# Tuning a minibinder against a universal stress protein

The target is a universal stress protein from Halobacteria.

Target sequence: MYDAILLATDGSEAAGAALDHAVTTADAHGATLHALSVADERIALAADDTDDTRAELRERAQTAVDDAAGTASASGVHVETDVRDGVPFREVLACAADVDVGLIVVGTHGREGREKRINMGSTAERVVNGADRPVLVVR

Starting binder: MSKDVYIEIKPINKNRVRFSFLTGDGKLILELYFSENGKKKDIEKAFPILRLAAKLYLKKLKKQ

All structures and binding changes here are computed predictions, not laboratory observations.

## 1. R16V/L28Q/Y33M

Binder R16 hydrogen-bonds to the backbone of target V128, and binder L28 rests against target R139. Y33, on the binder's third strand, covers target V128 and V137 while pairing backbones with V135.

Replacing all three is predicted to be harmful. No reliable binding pose emerges, so the cause is unclear, and the starting sequence remains the working design.

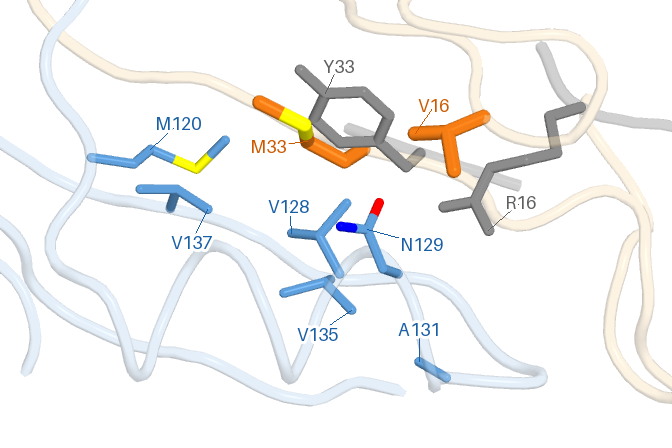
Y33M and R16V near target V128, N129 and V137, with old side chains gray, new ones orange and target residues blue. Dashes in these pictures mark polar contacts in a single prediction; the text counts only contacts that most of the models share.

## 2. L28V/K39S/I49L

In the binder's loops, L28 touches target R139 and K39 forms a salt bridge with target D100. Binder helix residue I49 meets target Y2, L103 and L136.

The candidate ranks about the same and is set aside. V28 keeps its contact, S39 loses the bridge, and L49 trades target L136 for T25. Binder Y33 also reaches target M120.

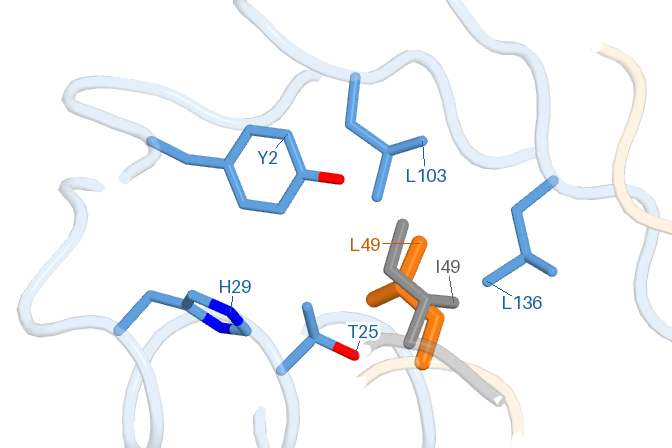
I49L among target Y2, T25, L103 and L136.

## 3. L28V

This mutation alone shortens the binder leucine lying against target R139.

It is predicted to be harmless, but is not adopted. Valine still reaches the arginine, suggesting that leucine's extra length adds little.

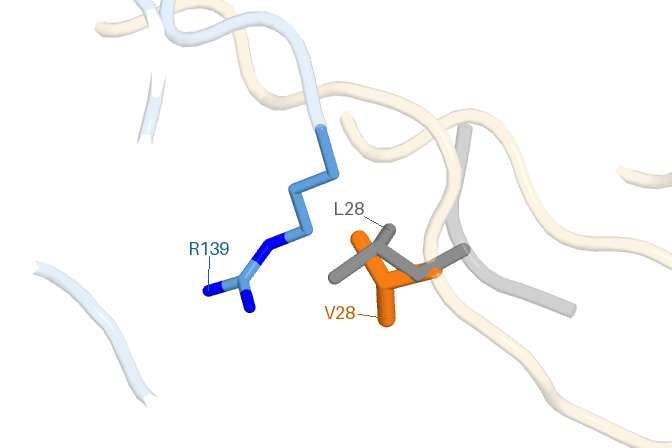
L28V beside target R139.

## 4. P48A/I49L/L52F

Along the binder helix, P48 grazes target H29, I49 contacts target Y2, L103 and L136, and L52 leans on target T24 and T25.

Predicted affinity is lower, and the binder's placement is uncertain. Since I49L was tolerated in candidate 2, suspicion falls on the other mutations or the combination.

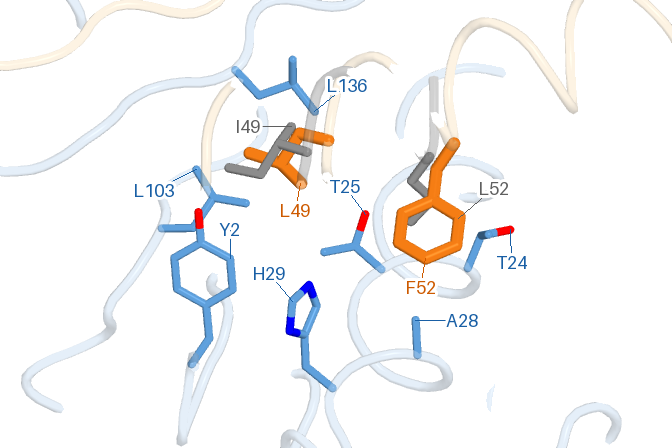
I49L and L52F near target Y2, T24, T25 and L103.

## 5. L30N/I49L/L56E

Two polar substitutions accompany I49L at target Y2, L103 and L136. They replace binder L30, which touches target L136, and binder L56, which touches target H21 and T24.

This candidate ranks worse and lacks a dependable pose. Giving up two hydrophobic side chains may be responsible.

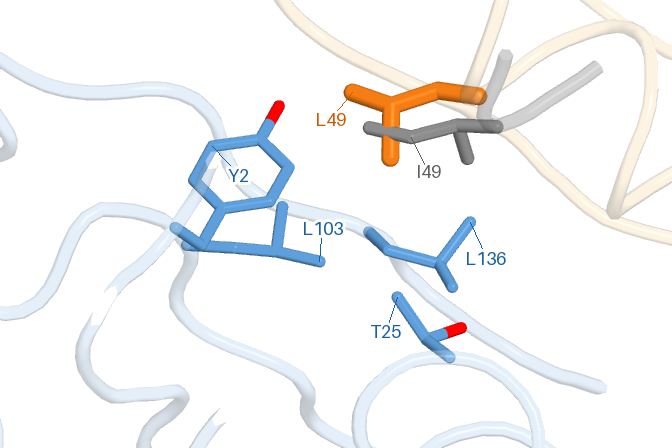
I49L with target Y2, T25, L103 and L136.

## 6. L30N/P48A/L52F

Binder L30 sits against target L136, while the binder's P48 and L52 face the target helix, the first brushing H29 and the second meeting T24 and T25.

The modelled interface deteriorates. Without a trustworthy arrangement to inspect, no single mutation can be blamed.

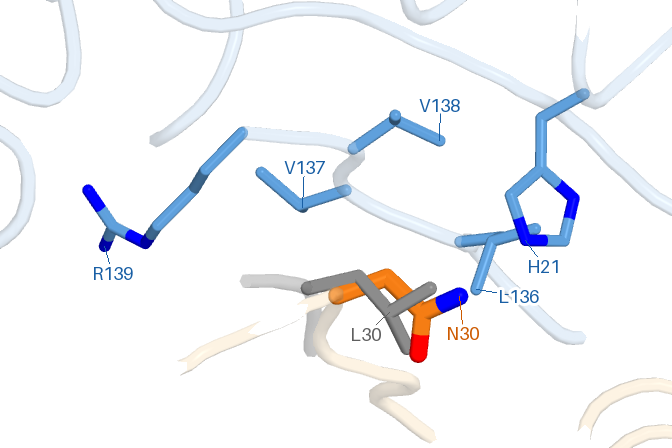
L30N near target H21, L136 and V138.

## 7. K39S

Here the only change is to the binder lysine that pairs with target D100.

Predicted affinity is essentially unchanged, and the working design keeps lysine. Serine makes no lasting contact, so the salt bridge seems to contribute little, as is common when water competes for both charges.

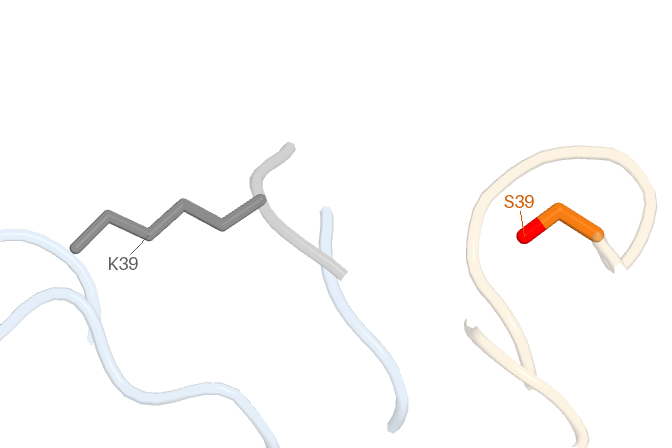
K39S, with the old binder overlaid on the new pose and no target residue near enough to draw.

## 8. R16K/L28V/A53Y

Binder R16 bonds to the backbone of target V128 and touches N129. Binder L28 meets target R139, while binder A53 only just reaches target H21.

The combination is predicted to be helpful and becomes the working design. K16 bonds to the backbones of both V128 and A131 on the target, V28 retains its contact, and Y53 lies against target H21 and hydrogen-bonds to it. Binder K45 gains contacts with target Y2 and P134, though binder I49 and L56 lose some packing.

L28V alone was neutral, so the gain probably comes from lysine's added backbone bond, tyrosine's longer reach, or both.

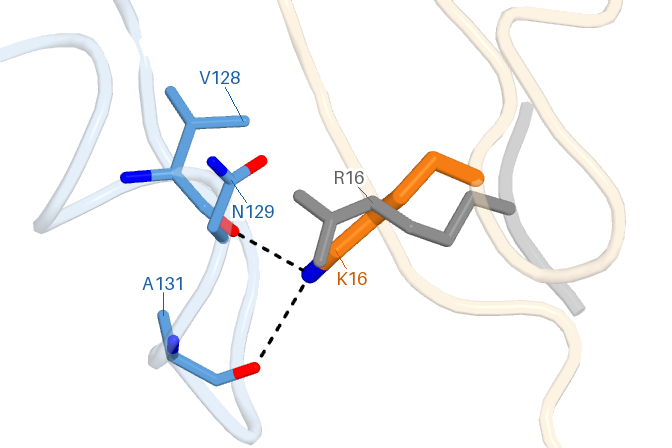
R16K beside target V128, N129 and A131.

## 9. L30N

Binder L30, now touching target H21 as well as L136, becomes a similarly sized but polar asparagine.

The candidate ranks worse, with no convincing pose. In this setting, the amide apparently cannot make up for leucine's hydrophobic packing.

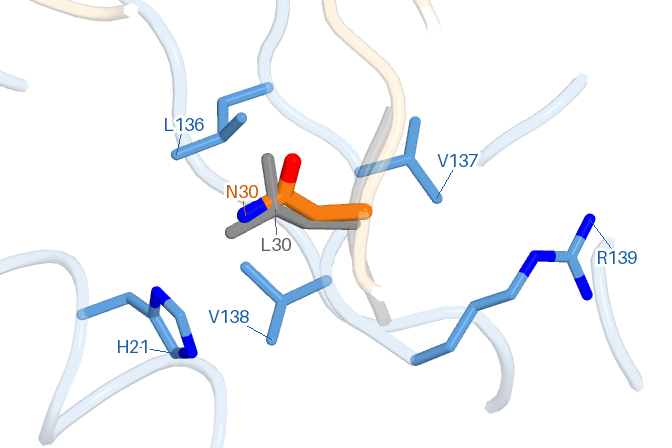
L30N alongside target H21, L136 and R139.

## 10. L32V/Y33Q/Y53Q

On the binder's third strand, L32 contacts target L136 and Y33 covers target V128 and V137. Binder Y53 engages target H21.

Predicted affinity is far lower, and no clear binding mode remains. Removing two aromatic rings and shortening a leucine plausibly strips away too much packing surface.

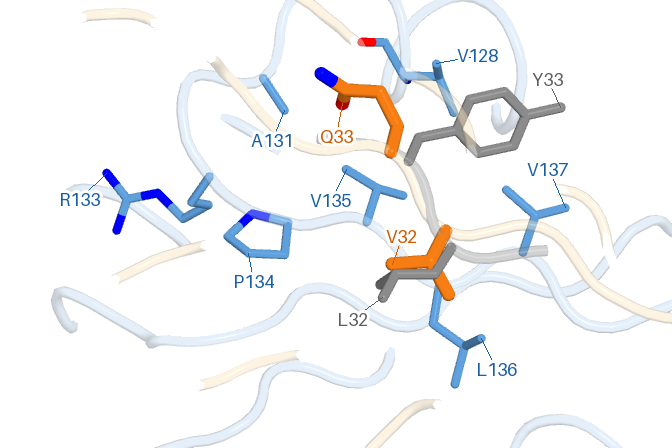
Y33Q and L32V near target V128, L136 and V137.

## 11. L30N/A46R/P48A

Binder L30 touches target H21 and L136. In the binder helix, A46 has no stable partner and P48 now rests on target Y2 and H29.

The modelled interface improves greatly, and all three mutations carry forward. N30 hydrogen-bonds to target H21 and the R139 backbone, and contacts V138. R46 and A48 merely skim the target. Elsewhere, binder S35 and K39 gain bonds to the backbones of target A131 and D132, respectively, while binder I29 and K45 lose backbone bonds.

L30N was harmful alone, so context matters. Perhaps the helix changes, including removal of a restrictive proline, let the binder settle where asparagine finds polar partners.

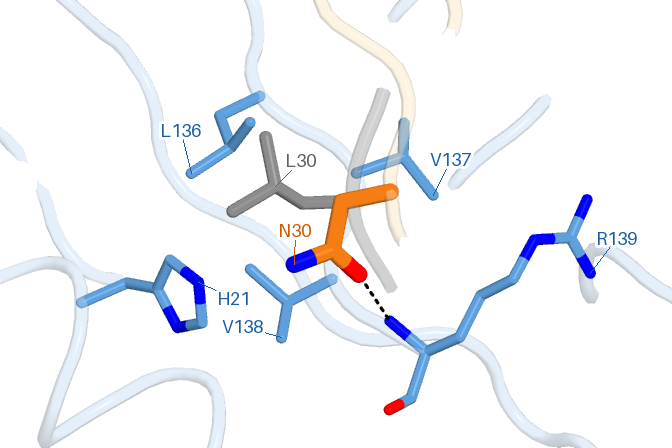
L30N with target H21, V138 and R139.

## 12. I49L

Binder I49 now contacts only target Y2. Leucine keeps its size but moves the branch point outward.

Predicted affinity is higher, and L49 joins the working design. It reaches target L103 as well as Y2, suggesting a better hydrophobic fit. Isoleucine already touched that target leucine in the starting design, which may explain why candidate 2 showed no gain.

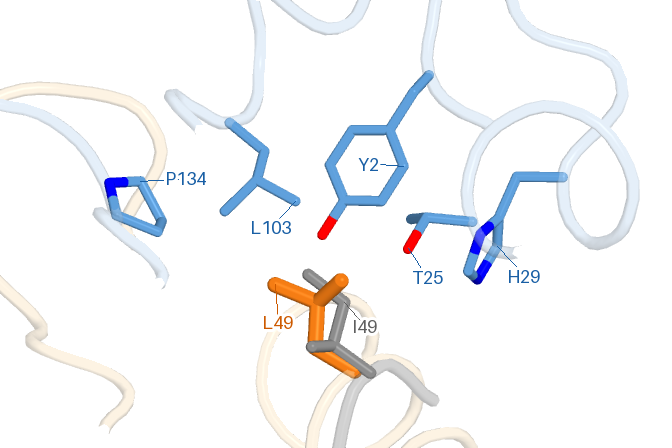
I49L near target Y2, L103 and P134.

## 13. G38A/F47M/L56E

Binder G38 and L56 lightly brush target D132 and H21, respectively, and binder F47 has no persistent target contact.

The candidate ranks far worse. A38 and M47 find no partner, and E56 grazes target T24. Binder S35 and K39 lose their bonds to the target's A131–D132 loop, and binder K40 loses packing against target D100. The damage may be indirect, through a change in the binder's loop shape or internal packing.

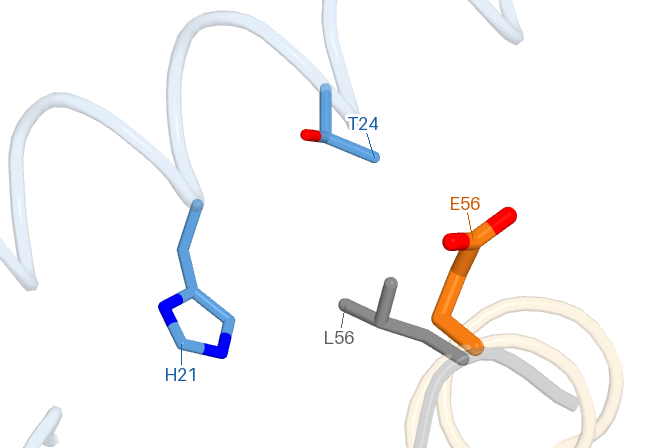
L56E beside target H21 and T24.

## 14. N37K/L50Q/L52F

Neither N37 nor L50 of the binder steadily contacts the target, whereas its L52 sits against target T25 and A28.

These mutations are predicted to be harmful together. F52 spreads onto target T24 and H29 too, yet the loop contacts lost in candidate 13 disappear again. A bulkier ring might shift the binder, although the other mutations could also contribute.

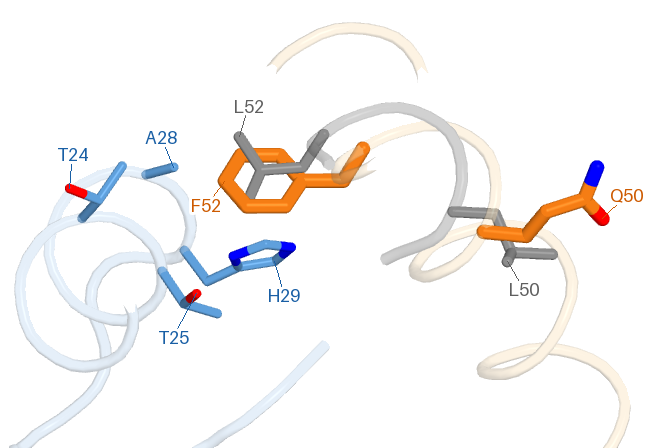
L52F and L50Q with target T24, T25, A28 and H29.

## 15. Y33M/K39H/L49Y

Binder Y33 covers target V128 and V137, and binder L49 meets target Y2 and L103. Binder K39 pairs backbones with target D132, close to the like charge of target R133.

The modelled interface deteriorates sharply. H39 keeps the backbone bond and adds a hydrogen bond to target D100, but M33 trades packing on target V137 for V135, and Y49 leaves target Y2 while gaining T25, H29 and P134. The lost packing may matter more than the additions, though the contacts do not settle this.

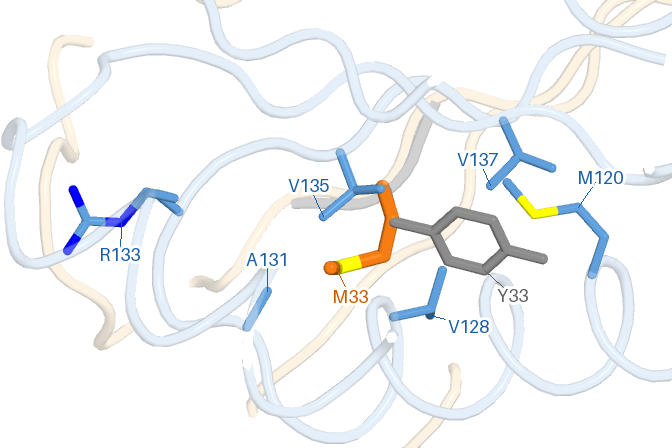
Y33M among target V128, V135 and V137.

## 16. F34I/G38R/K45M

Binder F34 lies against target P134, binder G38 skims target D132, and binder K45 both touches and hydrogen-bonds to target M1 and Y2.

Predicted affinity is much lower, and the binder cannot be placed reliably. Possible costs include the aromatic–proline contact, glycine's flexibility and lysine's hydrogen-bonding tip.

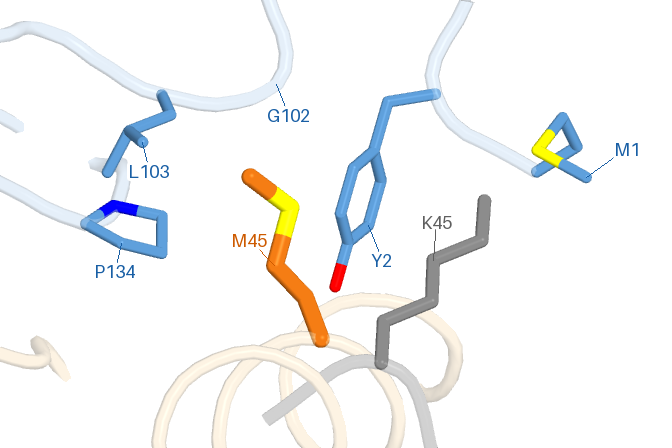
K45M near target M1, Y2 and P134.

## 17. S35V/K39Q/Y53T

Binder S35 and K39 bond to the backbones of target A131 and D132. Binder Y53 now rests on target H21 and L136 and hydrogen-bonds to T25.

The set is predicted to be very harmful. V35 touches target D132 and R133 but has no hydroxyl to bond with, Q39 disengages, and T53 scarcely reaches target H21. Binder N30 also loses target H21 and V138. Weakening two regions at once probably explains the drop.

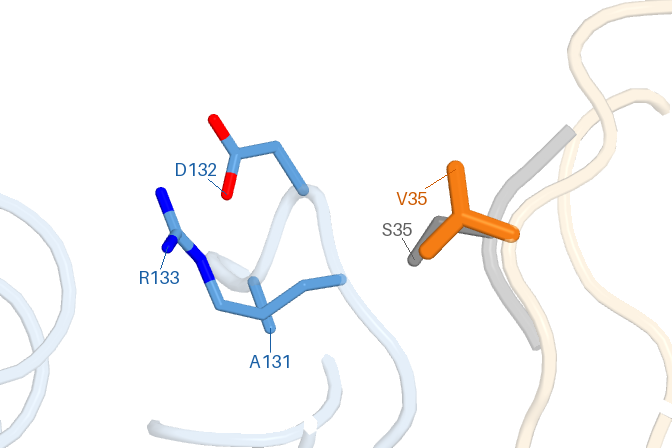
S35V beside target A131, D132 and R133.

## 18. G38P/K39S/L52F

Binder G38 brushes target D132, to which binder K39 is backbone-bonded. Binder L52 contacts target T25 and A28.

The candidate ranks worse. F52 again broadens its helix contact, but P38 and S39 have no steady partners, and binder S35 lets go of the target loop. Proline may distort the binder loop, or phenylalanine may shift the pose.

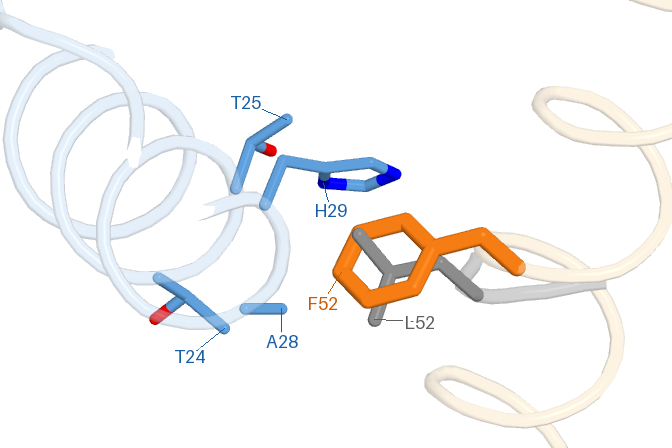
L52F against target T24, T25, A28 and H29.

## The resulting design

Candidate 12 is the best overall. Carrying R16K/L28V/L30N/A46R/P48A/I49L/A53Y, it ranks far better than the start and has a confidently predicted interface.

Final binder: MSKDVYIEIKPINKNKVRFSFLTGDGKVINELYFSENGKKKDIEKRFALLRLYAKLYLKKLKKQ

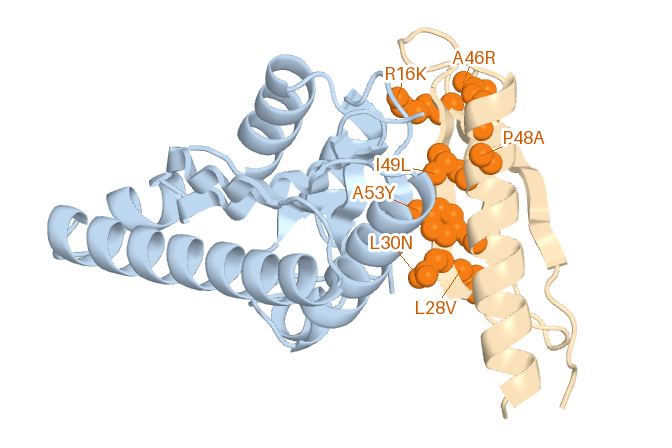
The final complex, with the target pale blue, the binder pale orange and side chains that differ from the start as orange spheres.

## What this target wants

The predictions favor a binder strand that pairs with the target backbone at V135 and V137. On that strand, hydrophobic L32 and aromatic Y33 and F34 cover target L136, V128, V137 and P134, while acidic E31 bridges to target R139.

Polar binder residues secure the surroundings. K16 and the small hydroxyl of S35 bond to the target backbone around A131, K40 pairs with target D100, and K45 holds target M1 and Y2. Binder K39 bonds through its backbone, so loop shape may count for more than charge there.

On the binder helix, the predictions favor leucine at 49 against target Y2 and L103, leucine at 52 against target T25 and A28, and tyrosines at 53 and 57 beside target H21. Asparagine at binder position 30 is favored only in the company of A46R/P48A.

The predictions argue against removing the interface aromatics, replacing binder G38 or enlarging binder L52 to phenylalanine. Every candidate with such a change ranks worse, although each also carries other mutations.